Designing a minibinder against an MmyB-like regulator protein

The target is an MmyB-like transcription regulator ligand binding domain-containing protein from Actinomycetes.

Target sequence: MHESLRWTLDAVTAGPAFVVNGRLDVLAANQLGRAFFSDLYEGGMKSPNLARFQFLDPAARRFYPDWDHIAGMTVDVLRTEAGRNPHDKDLHDLVGELSTRSDAFRTRWGAHNVTHHGTGIKRFHPPVVGDLTLAWEALALAAEPGLTLTIYTAEPGSPSEEGLSLLASWAATQEAATGSPLRPPPSPPD

Starting binder sequence: MVELTQELVDKINEAFEEAGIDFEIELDEFEESEYGYKSYYAEDGFVFVFEDDDTIIVLPLYNGESYEFEASKDDYDFEYIRRR

The two are predicted to dock like this:
Amino acid sequence: MHESLRWTLDAVTAGPAFVVNGRLDVLAANQLGRAFFSDLYEGGMKSPNLARFQFLDPAARRFYPDWDHIAGMTVDVLRTEAGRNPHDKDLHDLVGELSTRSDAFRTRWGAHNVTHHGTGIKRFHPPVVGDLTLAWEALALAAEPGLTLTIYTAEPGSPSEEGLSLLASWAATQEAATGSPLRPPPSPPD
Amino acid sequence: MVELTQELVDKINEAFEEAGIDFEIELDEFEESEYGYKSYYAEDGFVFVFEDDDTIIVLPLYNGESYEFEASKDDYDFEYIRRR
């Protein structure tokens, strides 16, 4: 990943932004992205995976109110990648792990449903702030084939815009106070 | 961990042929995983084999298409599972 792409991520301040590969490894995130997806990072992993989070981490059921829809999208991304890179052993190892450890993944992997995405609306329940409804755009990176920049934004004037602003302020305060990588506070009990 | 025998491998290959999966697995080419499945890496696809209670589950990925086959441990009568 080019260093200038990191600078681009850091320039996005109003919404969570992530760079993912076709296996859904999260290669980079902006500050707001790390705060937004803090449950993804709490396992101590430095390069977390969205598919493992979706199907193997209990927090995903709370984080995604529309869990079943997101699960379908996740499988579709991995199936598309398998067609594009049929010899990618890391992808096949991921599919094997998920198929063995998650009935929900195995069932969807065999279902052959097709959905077309690149934009849409998603609901989230991140830590620190309440429910967010965000638009998302997935941008193919011409100089980095196979990498996608995903940016989440709130509708202007919506409660989700205020929620993102609060999360961003919290994230900036935490990093300024500690001098360490962002770590959100413990989530309230569910 | 699933135990692979020549009988099981032959039955899997028969199910693949019926489904139009144009490759064969061989008993001695499987790798073991830390997650309790066995994997077979072919030029044009992968196959995962594992056991869930009395069921043997076989998941080939061939030419970018995913498949699921299931059989009882007692008879190796594989069925192609279609999901929607």

The structures and binding effects described here, however plausible, are computed rather than measured.

The first mutant carries Asp52Lys, in strand 3 of the binder, and is predicted to perform better against the target than the starting design, which cannot be placed on the target reliably. Lys52 forms a salt bridge with the target's Asp103, although it also lies near the target's positive Arg106. An aspartate here would plausibly repel Asp103, so reversing the charge seems worth that cost. This mutant becomes the running best.

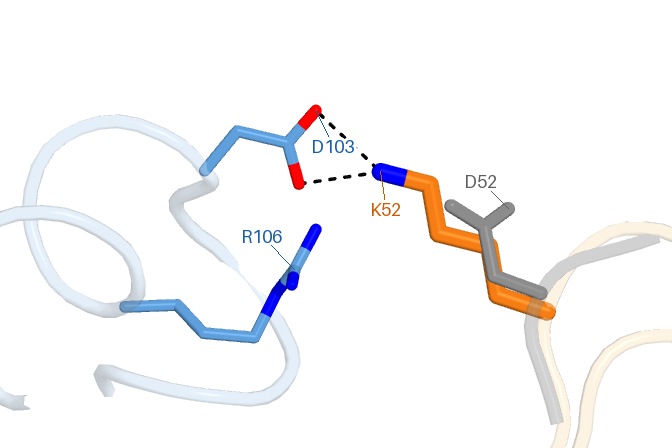
Asp52Lys beside the target's Asp103 and Arg106, with the old side chain in gray, the new one in orange and target residues in blue. Throughout, dashed lines are the polar contacts of just the one model drawn; the text goes by what most predictions agree on, which may be fewer bonds.

Given Tyr35His, in a binder loop, binding is expected to be about the same. Tyrosine rests against the target's Glu97 and Arg101, whereas the smaller histidine reaches only Glu97. The contact with Arg101 apparently adds little, and the running best is unchanged.

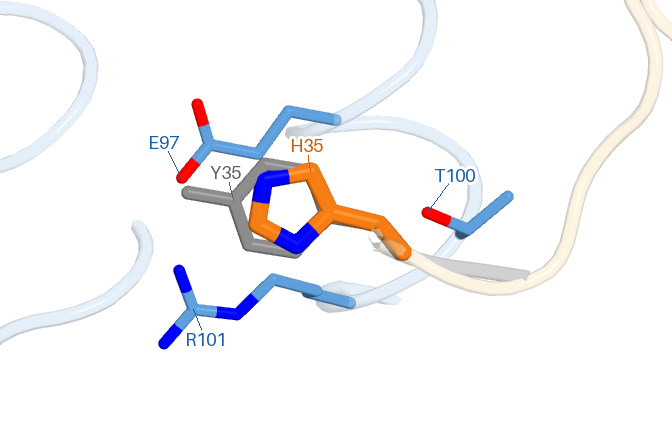
Tyr35His near the target's Glu97, Thr100 and Arg101.

Together, Tyr37Phe, Tyr41Leu and Phe46Tyr yield a binder predicted to grip about as firmly as the running best. In strand 2, Phe37 still touches the target's Gly96 but, lacking a hydroxyl, loses the hydrogen bond to the Asp93 backbone. Leu41 gives up tyrosine's contacts with the target's Lys89, His92 and Asp93. In strand 3, Tyr46 keeps the target's His92 but leaves His87. A new contact between binder Phe50 and target Arg106 may offset these losses. None of the mutations is kept.

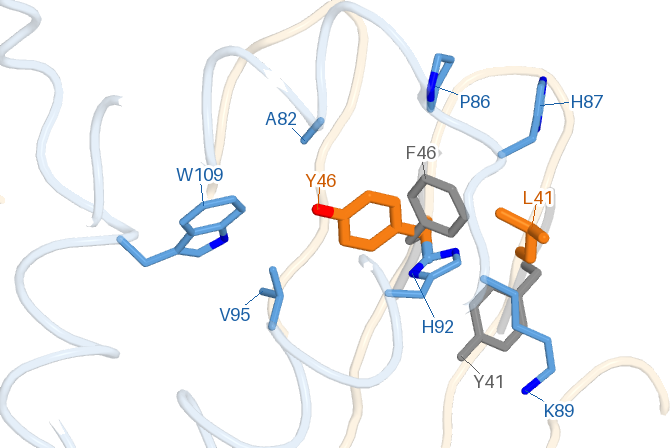
Phe46Tyr and Tyr41Leu among target residues including His87, Lys89 and His92.

The short version for Leu59Ser is that no real change in binding is predicted. Leucine, in strand 4, lies against the target's Arg106, while serine makes no lasting contact. Binder Phe50 again picks up Arg106, perhaps compensating. The running best retains Leu59.

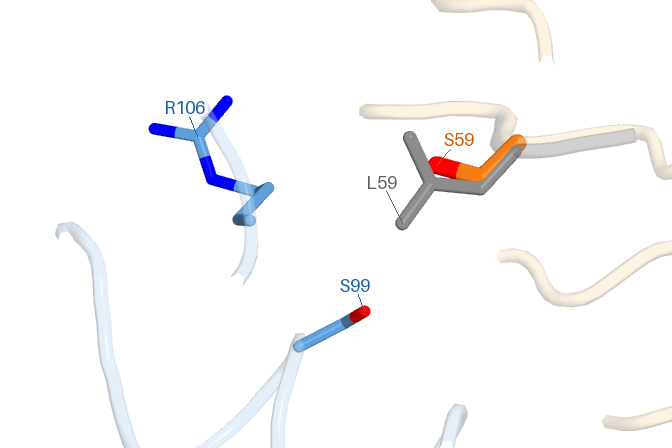
Leu59Ser near the target's Ser99 and Arg106.

Against the target, the form with Phe46Leu and Leu59Trp is predicted to perform far worse than the running best. Previously, Phe46 met the target's His87 and His92, and Leu59 met its Arg106; the mutant has no dependable placement at all. Losing an aromatic face at one position or adding bulk at the other could be responsible, but the effects cannot be separated. Both mutations are dropped.

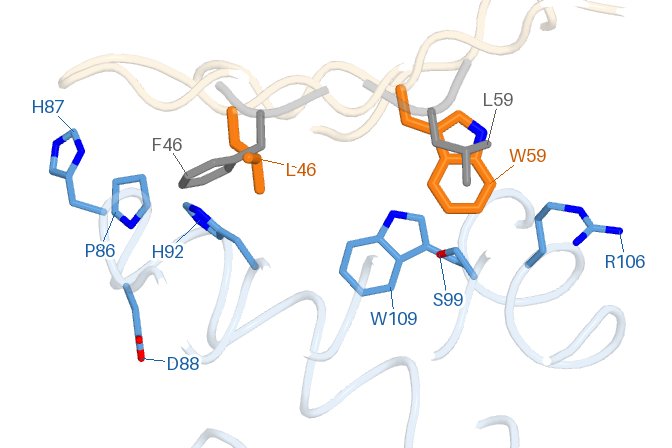
Leu59Trp and Phe46Leu with target residues including His87, His92, Arg106 and Trp109.

Given Ser66Pro, in strand 5, binding is expected to improve. Serine touches the target's Trp109 and hydrogen-bonds to its backbone. Proline forfeits that bond but sets its ring against the target's Arg79, Trp109 and Gly110, suggesting that compact nonpolar packing is worth more here. Meanwhile, binder Glu65 gains a salt bridge with Arg79, and binder Tyr41 loses contact with target Lys89. Pro66 is carried forward.

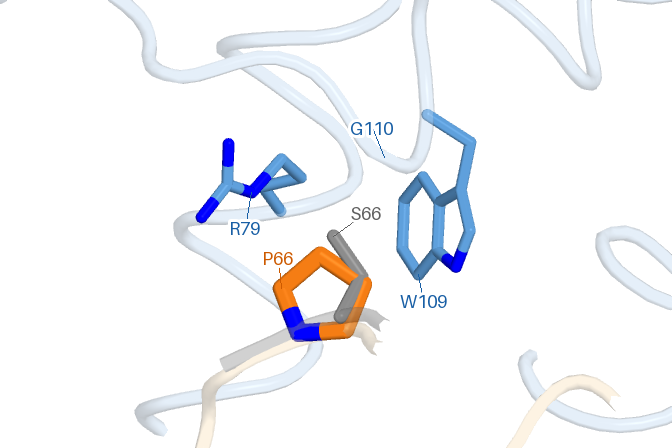
Ser66Pro beside the target's Arg79, Trp109 and Gly110.

Glu43Asp with Phe46Trp yields a binder predicted to grip far more firmly than the running best. Loop residue 43 keeps its backbone hydrogen bond to the target's His87. At position 46, phenylalanine touched the target's Pro86 and His92, whereas the larger indole spans Leu91, His92 and Val95. This hydrophobic coverage is the likelier source of the gain, although neither mutation is tested alone. Elsewhere, binder Tyr41 regains target Lys89, binder Glu68 settles against target Arg106, and binder Glu65 loses its salt bridge. Both mutations are kept.

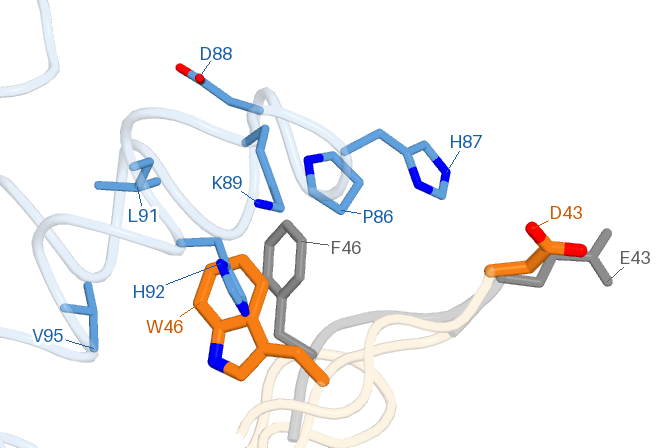
Phe46Trp and Glu43Asp among target residues including His87, Leu91, His92 and Val95.

For Pro60Leu, the prediction in brief is better binding. Neither side chain at this strand 4 position makes sustained contact with the target, so direct contacts do not explain the result. Proline lacks the amide hydrogen used in strand pairing, and replacing it may regularize the sheet. Other contacts do shift: binder Asp43 leans on target His87, while binder Trp46 leaves the target's Val95, reaches Ala82 and hydrogen-bonds to the Pro86 backbone. Leu60 joins the running best.

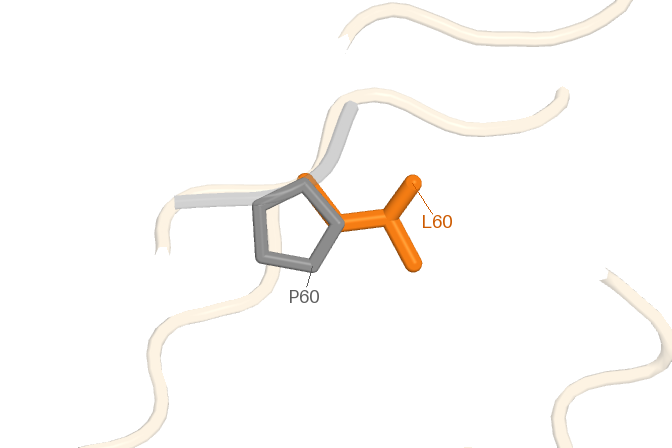
Pro60Leu, with no target residue near enough to be drawn.

The Ile57Met form is predicted to perform worse than the running best. Both side chains reach from strand 4 to the target's Arg106, but in the mutant, binder Glu70 loses its salt bridge to that arginine. Branched, strand-favoring isoleucine may support this arrangement better than flexible methionine. Ile57 stays.

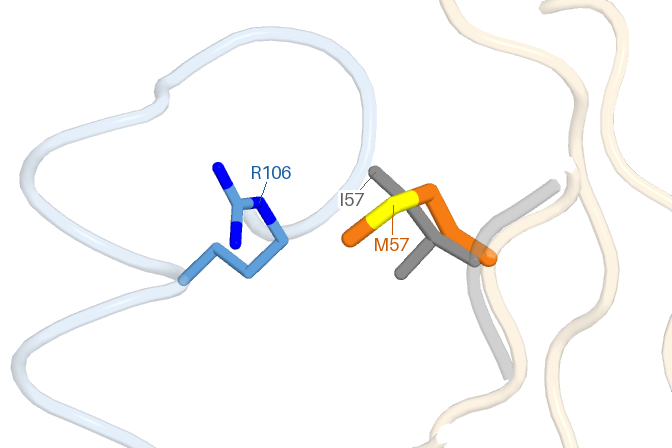
Ile57Met beside the target's Arg106.

Given Tyr35His, Tyr37Asn and Tyr41Met together, improved binding is expected. His35 still touches the target's Glu97 but loses a hydrogen bond to it and contact with Arg101. Asn37 trades tyrosine's hydrogen bond to the target's Asp93 backbone for bonds to Thr100 and the Gly96 backbone. Met41 loses a hydrogen bond to the target's His87 backbone but lies along His87, Lys89, His92 and now Asp88.

In addition, the backbone of binder Tyr40 bonds to target His92, and binder Trp46 and Phe50 reach target Val95 and Ser99, respectively. Since Tyr35His alone was neutral earlier, the short polar asparagine and the pliable methionine are the likelier contributors, though neither is isolated. All three are carried forward.

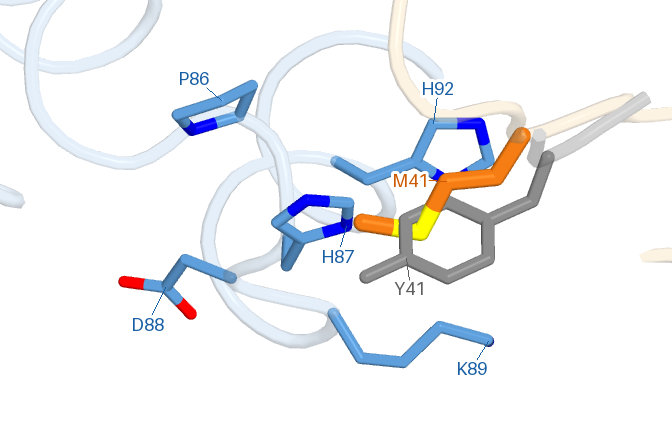
Tyr41Met beside the target's Pro86, His87, Asp88, Lys89 and His92.

Glu68Met yields a binder predicted to grip far less firmly than the running best. Methionine, in strand 5, still lies against the target's Arg106 but cannot form glutamate's salt bridge. Binder Glu70 loses its bridge to Arg106 too, and binder Arg83 moves away from that arginine and target Thr107. Packing evidently cannot replace negative charge here, and Glu68 is retained.

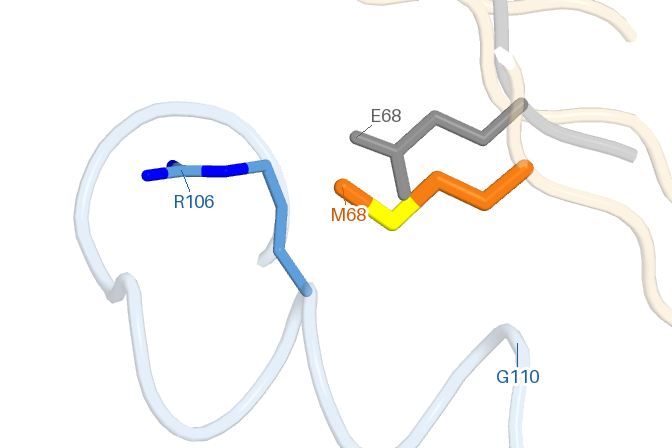
Glu68Met near the target's Arg106 and Gly110.

The short version for Pro66Tyr is much worse predicted binding. Tyrosine keeps the target's Trp109 and Gly110 but misses Arg79. Further off, binder Asn37 loses its bond to target Gly96, and binder Lys52 and Arg83 no longer nestle against target Asp103 and Gly110, respectively. Such scattered losses suggest that the bulky ring shifts how the binder sits. Pro66 remains.

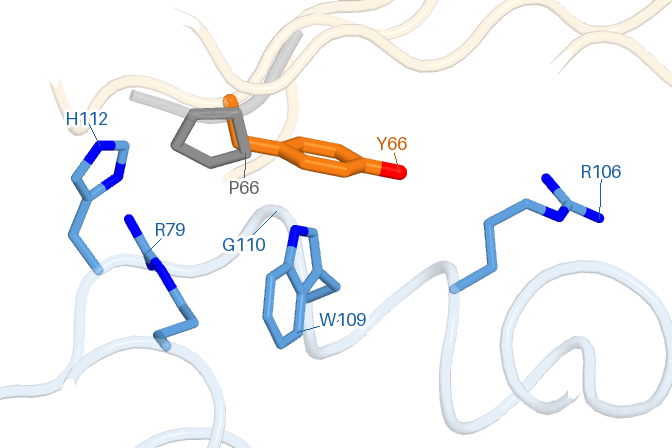
Pro66Tyr among target residues including Arg79, Trp109 and Gly110.

Against the target, the form with Glu34Trp, Leu59Phe and Leu61Gln is predicted to perform far worse than the running best. Where the loop glutamate had no regular partner, Trp34 covers the target's Gly96, Glu97, Thr100 and Arg101. Phe59 extends from the target's Arg106 to Ser99 and Trp109, and Gln61, also in strand 4, adds a hydrogen bond to the existing Trp109 contact.

Other hydrogen bonds appear as well, but binder Glu31 loses its salt bridge to target Lys89, His35 its contact with target Glu97, and Asn37 its bond to target Gly96. The new contacts may displace better ones, although they do not clearly explain so large a decline. All three mutations are discarded.

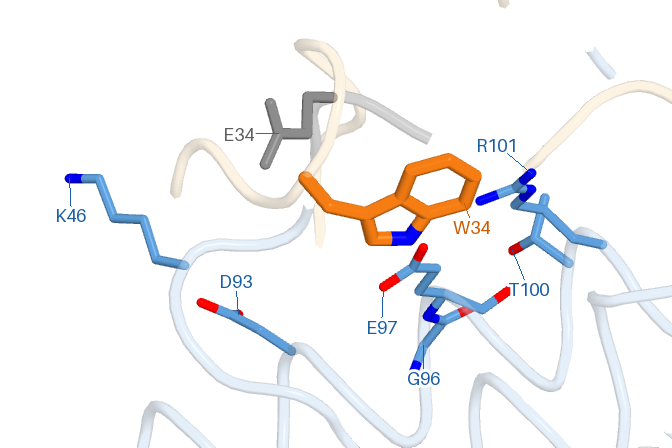
Glu34Trp near target residues including Gly96, Glu97, Thr100 and Arg101.

Given Phe50His and Leu59Glu, binding is expected to be greatly diminished. Phe50, in strand 3, spans the target's Ser99, Thr100 and Arg106, while histidine keeps only Arg106. Glu59 touches Arg106 and hydrogen-bonds to Ser99 but forms no salt bridge, and binder Pro66 loses target Trp109. Burying polar groups in place of nonpolar ones probably costs more than the new bond repays. Neither mutation is kept.

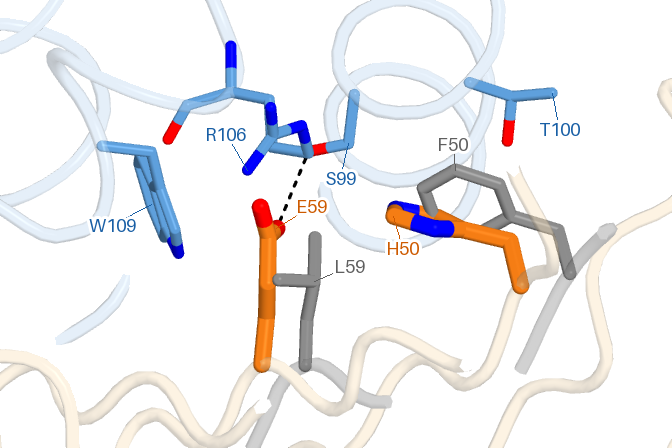
Phe50His and Leu59Glu beside the target's Ser99, Thr100, Arg106 and Trp109.

Glu65Lys yields a binder predicted to hold the target about as firmly as the running best. Glu65, in strand 5, has already lost its earlier salt bridge, and lysine finds no stable partner either, which probably explains why the charge reversal is tolerated. Glu65 stays.

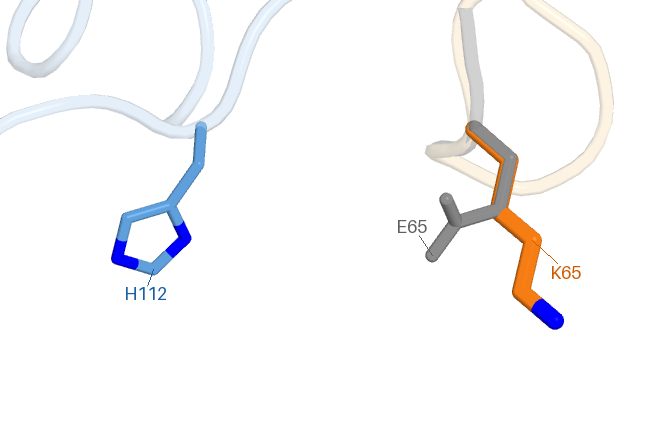
Glu65Lys near the target's His112.

The best design overall carries Tyr35His, Tyr37Asn, Tyr41Met, Glu43Asp, Phe46Trp, Asp52Lys, Pro60Leu and Ser66Pro. It is predicted to bind far better than the starting design, with a confidently modelled interface.

Final binder sequence: MVELTQELVDKINEAFEEAGIDFEIELDEFEESEHGNKSYMADDGWVFVFEKDDTIIVLLLYNGEPYEFEASKDDYDFEYIRRR

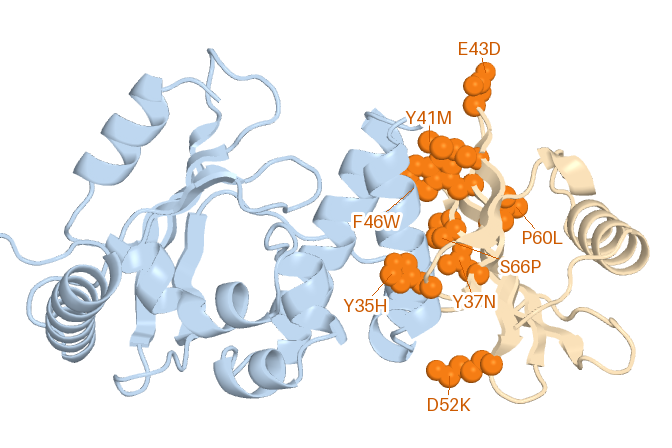
The final complex, with the target in pale blue, the binder in pale orange and side chains that differ from the start as orange spheres.

Against this target, the predictions favor a binder sheet with a nonpolar face and well-placed charges. On the binder, that means a large aromatic at 46 and Phe48 against the target's His92 and Val95, a flexible Met41 along its His87 to Lys89 stretch, and a short hydrogen-bonding Asn37 beside its Gly96 and Thr100, although these choices are not tested singly. The target's Arg106 is best met by the binder's nonpolar Phe50, Ile57 and Leu59 together with acidic Glu68 and Glu70. A positive residue at binder position 52 suits target Asp103, Leu61 and compact Pro66 suit target Trp109, and leucine is preferred to proline at binder position 60.

The predictions disfavor removing the binder's charge at 68, placing a bulky ring at 66 or using methionine at 57. Position 59 tolerates serine, but combinations that put an aromatic or glutamate there all fare much worse, even when they create new contacts.